# Fitting an antibody to a DUF433 protein

The surface this antibody covers on a bacterial DUF433 domain-containing protein is mostly helical. One part runs from the end of a helix through a short loop. Beside it lies a longer helical stretch, rich in charged residues at one end and more hydrophobic at the other.

Target sequence: MSTKVAHPYITSKEDIGGGKPVIVGTRTRVANIVAYYRLGFSPEELAREFPHLTLSQIHDALSYYYEHQRDIDKEIDENSEENIKKLIQK

Starting antibody Fv: VH: QVQLQESGPGLVKPSQTLSLTCSFSGFSEDKIFAGYGWIRQPSGKGLEWLAHINVTGRSGYNPSLKSRLTISKDTSKNQVSLKITSVTAADTAVYFCARILITTGFVDSWGQGTLVTVSS VL: DIQMTQSTSSLSASVGDRVTITCRASQSNYNYWNWYQQKPGKAVKLLIYWSDELASGVPSRFSGSGSGTDYTLTISSLQQEDFATYFCQQNEPMFITFGQGTKLEIK

Co-folded model of the target and the binder:
């Protein structure tokens, strides 16, 4: 008996986000959500930073992250300069 | 290539506050999820993370030492400072400034370290 | 709180030997680990990140592997400059844990 873990709000389609995991129906990458989370943002603070997302979507992204940590952390590192500009801009 | 330089008192008396400063440069190569912080090593012993502070100003502290630690950042001076209150001989160590990539938690740059001795 | 254990505090080996250093975590919250080298009087250096990626300038004789709670650092053919203490490390959000270290002594 085996049950595959489902992430109903996560998809990895080639024509959306370059095939990287995103929130279904958006272009928001799981990696972007996780980047803020790793900087110390709570899920509630993430909802404020990503106001188009629900807490359910945010928690699903975090759940996905803990199953795919290395891949997501590598994605964050590969895009670090662009993400720094977003976080420290202005 | 981030360069890190520690500055500290060398000698501190028991019960006083230990203050450390780290100066860093190499801003053009800074990674988005970098934090700057402190790791110490008592003589002949292992490495102990103390605290770090990231680009958003959020801090992480070693839970076993949190009540005695304060980390702060001065962006205008490119400096990160650590205070440790109520020091004892157990706080005698080499103190390293470090750059930490917060997402993966690896320390990608270390200072040379500064010895702090707690003694009467 | 995750505890990182390097059960061997000291190893002796000869130049040319294959050396394996092991690290164990009390639980498996993360699926990758990092390794550091510390030589006496020198700055600590990152060797391996993401379990098996070599840091810049690290010789190919170094490799990392493992899964779950058990990870290893391997030196395929020990050189005299590899005399050092080696630390493993796993990260949680907002705090960092190191193993106790394994000192590698060359006969």
């Amino acid at each position: 008996m085996s049950t595959k873990v489902a992430h109903p709000y996560i998809t990895s389609k080639e024509d959306i986000g370059g095939g990287k995991p995103v929130i279904v129906g958006t272009r928001t990458r799981v990696a972007n959500i996780v980047a803020y989370y790793r900087l110390g943002f709570s899920p509630e603070e993430l909802a404020r930073e990503f106001p188009h997302l629900t807490l359910s979507q945010i928690h699903d992204a975090l759940s996905y992250y803990y199953e795919h940590q290395r891949d997501i952390d590598k994605e964050i590192d590969e895009n670090s300069e662009e993400n720094i500009k977003k976080l420290i801009q202005k | 290539q981030v360069q890190l330089q520690e500055s500290g008192p060398g000698l501190v008396k028991p019960s006083q506050t230990l203050s450390l400063t780290c100066s860093f440069s190499g801003f053009s190569e800074d990674k988005i999820f970098a934090g700057y912080g402190w790791i110490r090593q008592p003589s002949g012993k292992g490495l102990e993370w103390l605290a770090h502070i990231n680009v958003t100003g959020r801090s992480g502290y070693n839970p076993s030492l949190k009540s005695r630690l304060t980390i702060s950042k001065d962006t205008s001076k490119n400096q990160v400072s650590l205070k440790i209150t109520s020091v004892t001989a157990a706080d005698t160590a080499v103190y390293f400034c470090a750059r930490i990539l917060i997402t993966t938690g690896f320390v990608d740059s270390w200072g040379q370290g500064t010895l702090v001795t707690v003694s009467s | 709180d995750i505890q990182m254990t390097q059960s061997t505090s000291s190893l002796s080996a000869s130049v040319g030997d294959r050396v394996t250093i092991t690290c164990r975590a009390s639980q498996s919250n993360y699926n990758y680990w990092n390794w550091y080298q510390q030589k006496p009087g020198k700055a600590v250096k990152l060797l391996i990140y993401w379990s098996d990626e070599l840091a810049s300038g690290v010789p190919s004789r170094f490799s990392g592997s493992g899964s779950g709670t058990d990870y290893t650092l391997t030196i395929s053919s020990l050189q005299q400059e590899d005399f050092a203490t080696y630390f493993c490390q796993q990260n949680e959000p907002m705090f960092i844990t190191f193993g106790q270290g394994t000192k590698l002594e060359i006969k």

All structures and binding effects here are computed, and would need testing in the lab. Numbering is sequential along each chain, and residues without a heavy-chain or light-chain label belong to the target. Each variant is made from, and compared with, the best design so far, called the parent.

## The heavy-chain loops and the light-chain rim

The first variant combines heavy-chain F33L and G60F. The phenylalanine in CDR-H1 rests against Ala35, Leu39, Ile76 and Leu87, while the glycine in CDR-H2 has no lasting contact. Predicted binding is improved, and this becomes the parent. The leucine lies against Ser80, Asn83 and Ile84, and the new ring covers Gly40, whose lack of a side chain leaves the backbone accessible. Either swap could be responsible.

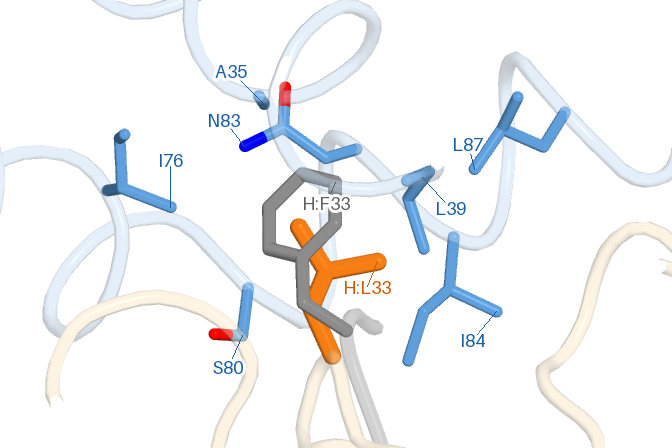
Heavy-chain F33L near Leu39, Ser80 and Ile84, with the old side chain gray, the new one orange and target residues blue. The close-ups each come from a single predicted structure, whose polar contacts are dashed; the text goes by what most predictions agree on, which may be fewer bonds.

Next come heavy-chain K31V, F60Y and L101F with light-chain D52E. The old residues respectively touch Glu81, cover Gly40, graze Asp77 and form a salt bridge with Arg70. The variant scores far below the parent. It cannot be placed reliably on the target, so no contacts explain the drop.

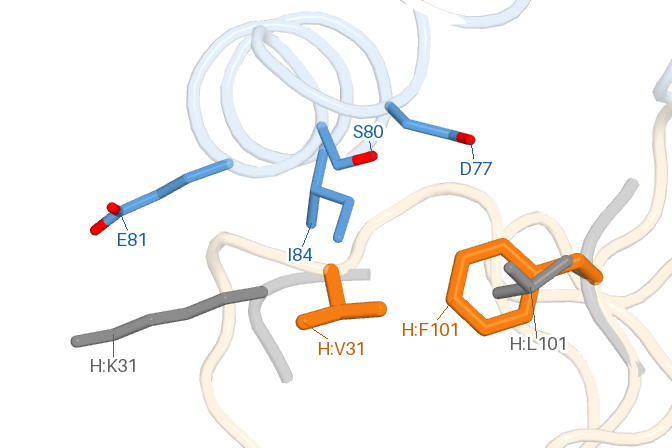
Heavy-chain K31V and L101F, laid onto the parent's pose near Asp77 and Glu81.

Heavy-chain L33F and F60E replace the leucine beside Ser80, Asn83 and Ile84 and the ring over Gly40. Predicted binding is sharply reduced, and the binding position is uncertain. The starting design accommodates this phenylalanine, so suspicion falls on the glutamate, whose charge may be costly against the target loop.

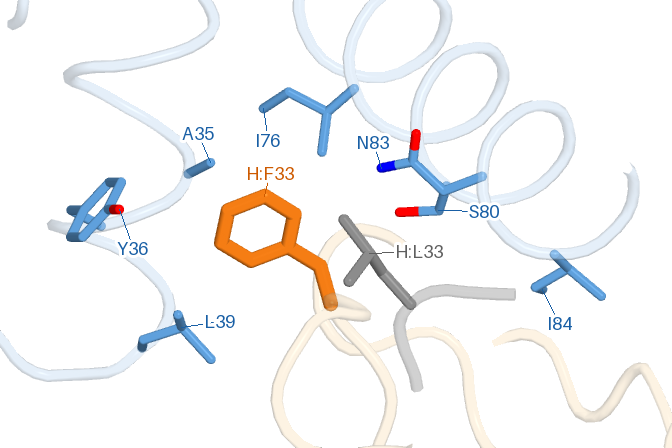
Heavy-chain L33F among Ala35, Leu39, Ser80 and Ile84.

Heavy-chain L101T changes a CDR-H3 residue that brushes Asp77, while light-chain N31K changes a CDR-L1 residue hydrogen-bonded to Gln69. Predicted affinity increases, and both swaps are kept. The threonine has no stable partner and the lysine makes a backbone hydrogen bond with Gln69, leaving the gain unexplained.

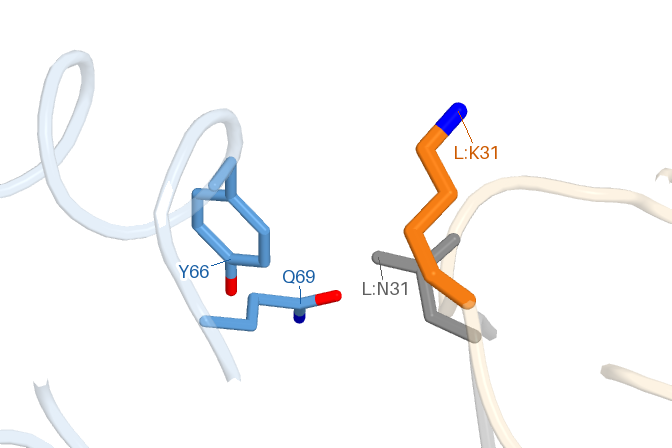
Light-chain N31K beside Tyr66 and Gln69.

## CDR-H3 at the center

Heavy-chain T104G removes a side chain that only skims Arg38 and Asp73. Predicted binding is unchanged, so the parent stays. Glycine still brushes Arg38, and the threonine side chain seems to contribute little.

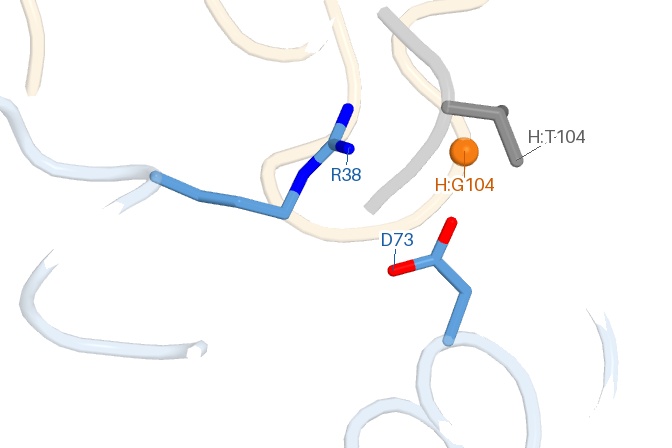
Heavy-chain T104G near Arg38 and Asp73.

Heavy-chain F106R replaces a ring with no persistent target contact. The variant scores above the parent and takes its place. Arginine forms a salt bridge with Asp77, probably because it has both the reach and the charge to meet that carboxylate. This apparently outweighs a lost backbone hydrogen bond between heavy-chain Thr103 and Arg38.

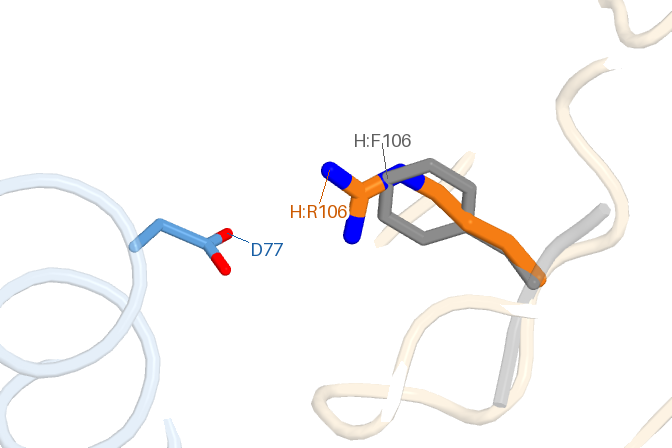
Heavy-chain F106R beside Asp77.

Heavy-chain T103S trims a threonine that lies against Asp73, Ile76 and Asp77 and hydrogen-bonds to Asp77. It scores level with the parent and is not kept. Serine retains that bond, and the backbone bond to Arg38 returns, suggesting that the methyl group is dispensable.

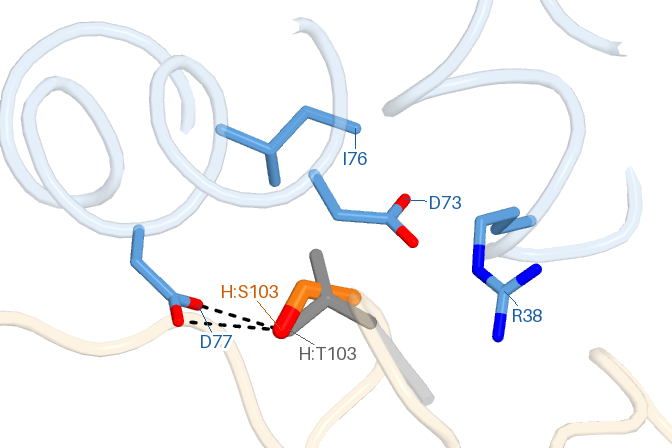
Heavy-chain T103S among Arg38, Asp73, Ile76 and Asp77.

Heavy-chain K31Q and I102E come together. The lysine grazes Asp77, Ser80 and Glu81, while the isoleucine nestles against Ala35, Arg38 and Leu39, with a backbone hydrogen bond to Arg38. Predicted affinity decreases. Glutamate keeps that bond but packs only against Leu39. A charge in this largely nonpolar spot is the likelier cause, though neither swap is tested alone.

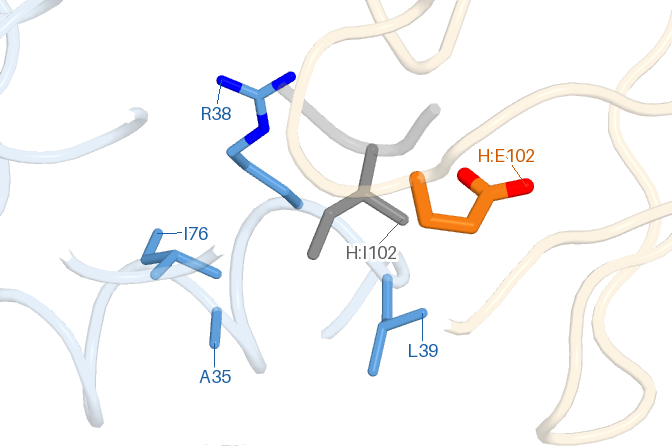
Heavy-chain I102E near Ala35, Arg38 and Leu39.

## The charged helix and the Gly40 loop

Light-chain K31Y, W50K, E53Y and N91W span all three light-chain loops. The old residues respectively make a backbone bond with Gln69, lie against Asp73 and Lys74, pair with Arg70 and skim Arg38. Predicted binding is greatly reduced, with no dependable structure to inspect. Losing an acid and adding a lysine near the positive Arg70 and Lys74 is one plausible cause.

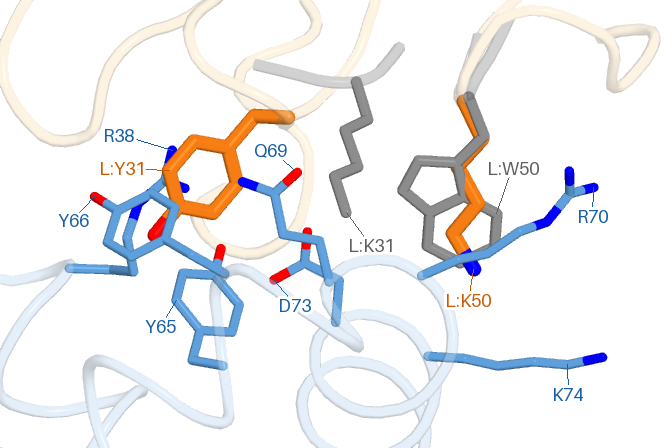
Light-chain K31Y and W50K, laid onto the parent's pose near Gln69, Arg70, Asp73 and Lys74.

Heavy-chain R58L is paired with light-chain K31N. The arginine lies across Gly40 and Phe41, hydrogen-bonds to the Gly40 backbone and forms a salt bridge with Glu45; the lysine has its backbone bond to Gln69. The pair scores below the parent. Leucine keeps only the packing against Gly40, and asparagine scarcely reaches Gln69. Leucine's inability to replace the arginine's polar bonds probably contributes.

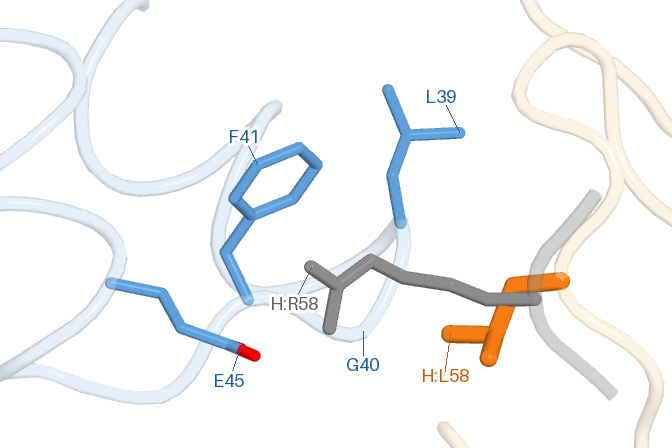
Heavy-chain R58L beside Gly40, Phe41 and Glu45.

## CDR-H1 and the surrounding loops

Heavy-chain L33G and N54H alter the leucine against Ser80, Asn83 and Ile84 and an asparagine that hydrogen-bonds to the Leu39 backbone. Predicted affinity decreases steeply. Glycine makes no lasting contact, and histidine touches Leu39 without the hydrogen bond. That bond may need asparagine's compact shape, although the two losses cannot be separated here.

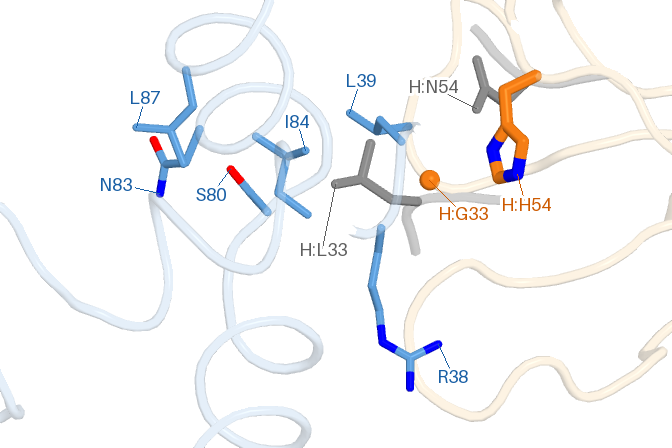
Heavy-chain L33G and N54H near Leu39, Ser80, Asn83 and Ile84.

Heavy-chain K31Y puts a ring where lysine skims Asp77, Ser80 and Glu81. Predicted binding is unchanged, and the parent stays. Tyrosine leans on Ser80 and Glu81 and gains a backbone bond with Ser80, but these contacts may be too peripheral to matter.

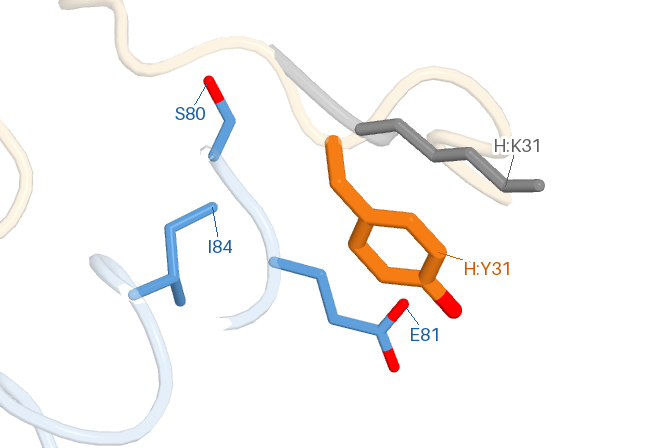
Heavy-chain K31Y beside Ser80, Glu81 and Ile84.

Another variant combines heavy-chain K31L, L33G and T101P with light-chain Y30N. The lysine and threonine touch little or nothing, the leucine meets Ser80, Asn83 and Ile84, and the tyrosine rests on Tyr66. It scores about the same as the parent and is set aside. The new heavy-chain residues hardly engage the target, while the asparagine meets Glu67. Contacts shift elsewhere without clearly explaining the tolerance, but glycine at heavy-chain position 33 evidently need not cause a large drop.

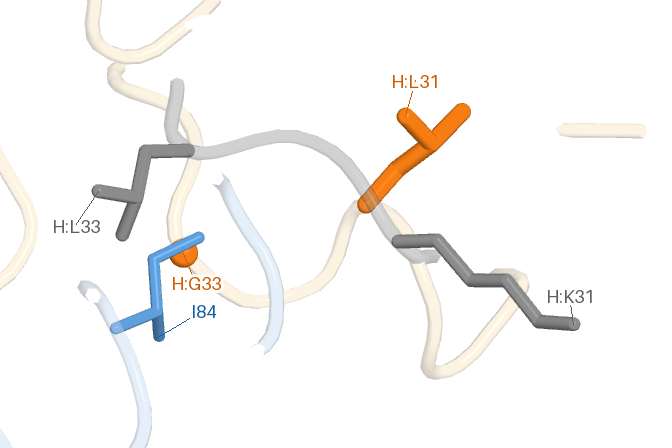
Heavy-chain L33G and K31L near Ile84, with the parent laid onto the variant's pose.

Heavy-chain R58K and I102L join light-chain N29Q and E92D. The arginine engages Gly40, Phe41 and Glu45, and the isoleucine Ala35, Arg38 and Leu39. The asparagine brushes Tyr66 and Gln69, and the glutamate Arg38. Predicted binding is reduced. Glutamine gains a backbone bond with Gln69 and aspartate has no partner, while lysine keeps only Gly40 packing and leucine loses Ala35 and the bond to Arg38. Shape seems to matter even when charge and polarity are preserved.

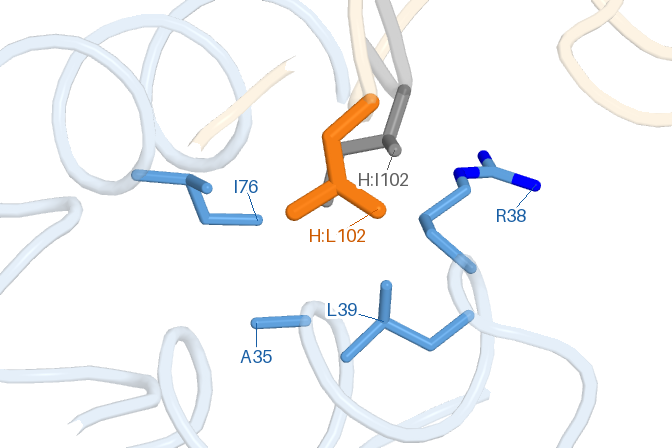
Heavy-chain I102L among Ala35, Arg38, Leu39 and Ile76.

Heavy-chain D30T replaces an aspartate that just reaches Ile84. Predicted affinity increases, making this the parent. Threonine has no stable contact, so direct interactions do not explain the gain. Removing a negative charge near a helix bearing Asp77 and Glu81 may help.

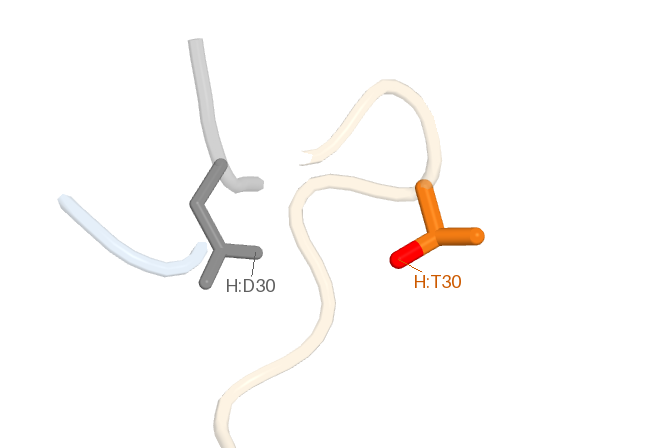
Heavy-chain D30T, with the parent laid onto the variant's pose and no target residue close enough to draw.

## The Ile84 patch and the Arg70 flank

Heavy-chain L33F and T104G change the leucine, now resting on Ile84 alone, and the threonine that skims Arg38 and Asp73. The variant scores below the parent. The ring meets Glu81 and Ile84, the glycine has no regular partner, and heavy-chain Ile102 loses its hold on Arg38. In this setting, the pair may shift how CDR-H3 sits.

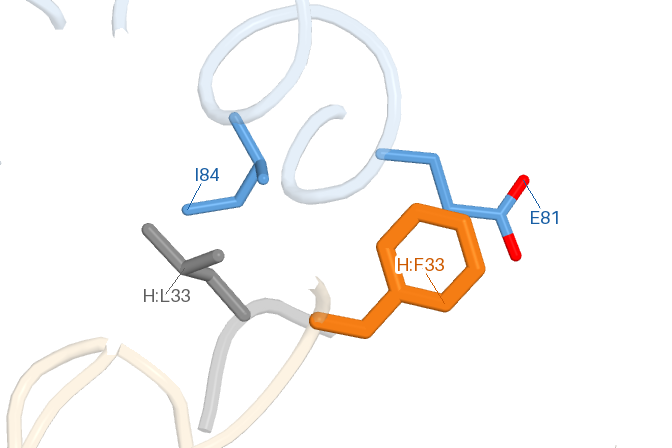
Heavy-chain L33F near Glu81 and Ile84, with the parent laid onto the variant's pose.

Heavy-chain L33F and T104G are then combined with T56L and T101L on the same chain. Heavy-chain Thr56 touches Leu39, while heavy-chain Thr101 has no lasting contact. Predicted binding is improved, and all four swaps carry forward. The ring now lies among Ala35, Leu39, Ser80, Asn83 and Ile84, and heavy-chain Leu56 reaches Leu39, Phe41 and Leu87. The two CDR-H3 residues touch little. A more continuous hydrophobic patch is a likely explanation, though the effects of T56L and T101L are not separated.

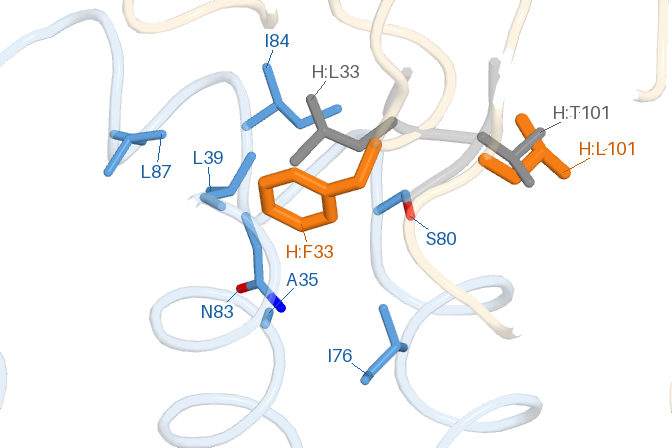
Heavy-chain L33F and T101L, shown with Ala35, Leu39, Ser80 and Ile84.

Heavy-chain R58L is now paired with light-chain W50Y. The arginine holds Gly40, Phe41 and Glu45, while the tryptophan spans Arg70, Asp73 and Lys74, hydrogen-bonding with the first two. Predicted affinity decreases. Tyrosine keeps both bonds but loses Lys74, and leucine merely grazes Leu39 and Phe41. Every variant lacking this arginine scores lower, which suggests it matters, although it is never changed alone.

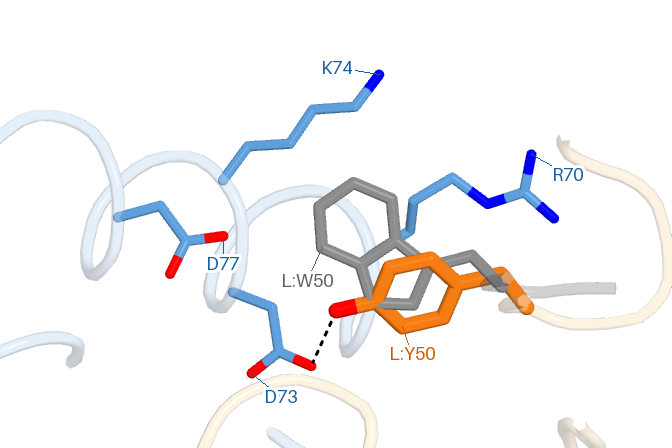
Light-chain W50Y beside Arg70, Asp73 and Lys74.

## The whole interface

The best design is the variant that combines heavy-chain L33F, T56L, T101L and T104G. It scores far above the start, and its interface is predicted with confidence. Its net changes are heavy-chain D30T, T56L, G60F, T104G and F106R, plus light-chain N31K.

Final sequence: VH: QVQLQESGPGLVKPSQTLSLTCSFSGFSETKIFAGYGWIRQPSGKGLEWLAHINVLGRSFYNPSLKSRLTISKDTSKNQVSLKITSVTAADTAVYFCARILITGGRVDSWGQGTLVTVSS VL: DIQMTQSTSSLSASVGDRVTITCRASQSNYKYWNWYQQKPGKAVKLLIYWSDELASGVPSRFSGSGSGTDYTLTISSLQQEDFATYFCQQNEPMFITFGQGTKLEIK

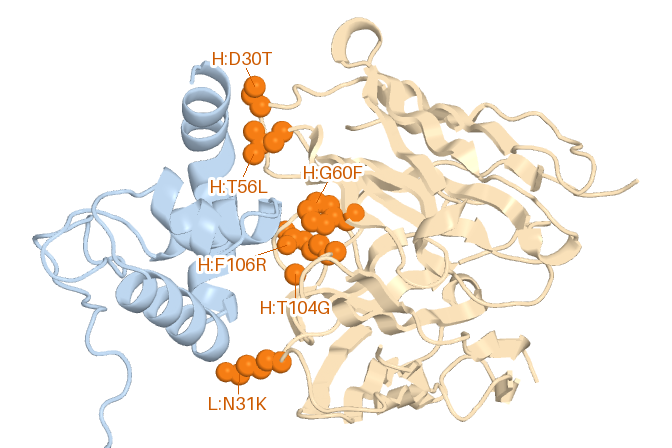
The final complex, with the target pale blue, the binder pale orange and side chains that differ from the start as orange spheres.

The predictions favor hydrophobic side chains over the patch around Ala35, Leu39, Phe41, Ile84 and Leu87, supplied here by heavy-chain Phe33, Leu56 and Ile102. The ring's value depends on the swaps that accompany it. At the target loop, they favor heavy-chain Asn54 and Arg58 for backbone hydrogen bonds and the Glu45 salt bridge, with heavy-chain Phe60 covering Gly40.

Along the charged helix, they favor complementary partners. Heavy-chain Arg106 and a small hydroxyl side chain at heavy-chain position 103 meet Asp77, while light-chain Trp50 and the acidic light-chain Asp52 and Glu53 face the Arg70 and Lys74 patch. Single swaps give the clearest support to heavy-chain Arg106 and Thr30, and heavy-chain positions 31 and 104 tolerate some change.

The warnings come from combined swaps and are less certain. The predictions favor avoiding acids at heavy-chain positions 60 and 102, added positive charge opposite Arg70 and Lys74, and replacements that give up the hydrogen bonds to the Leu39 and Gly40 backbone.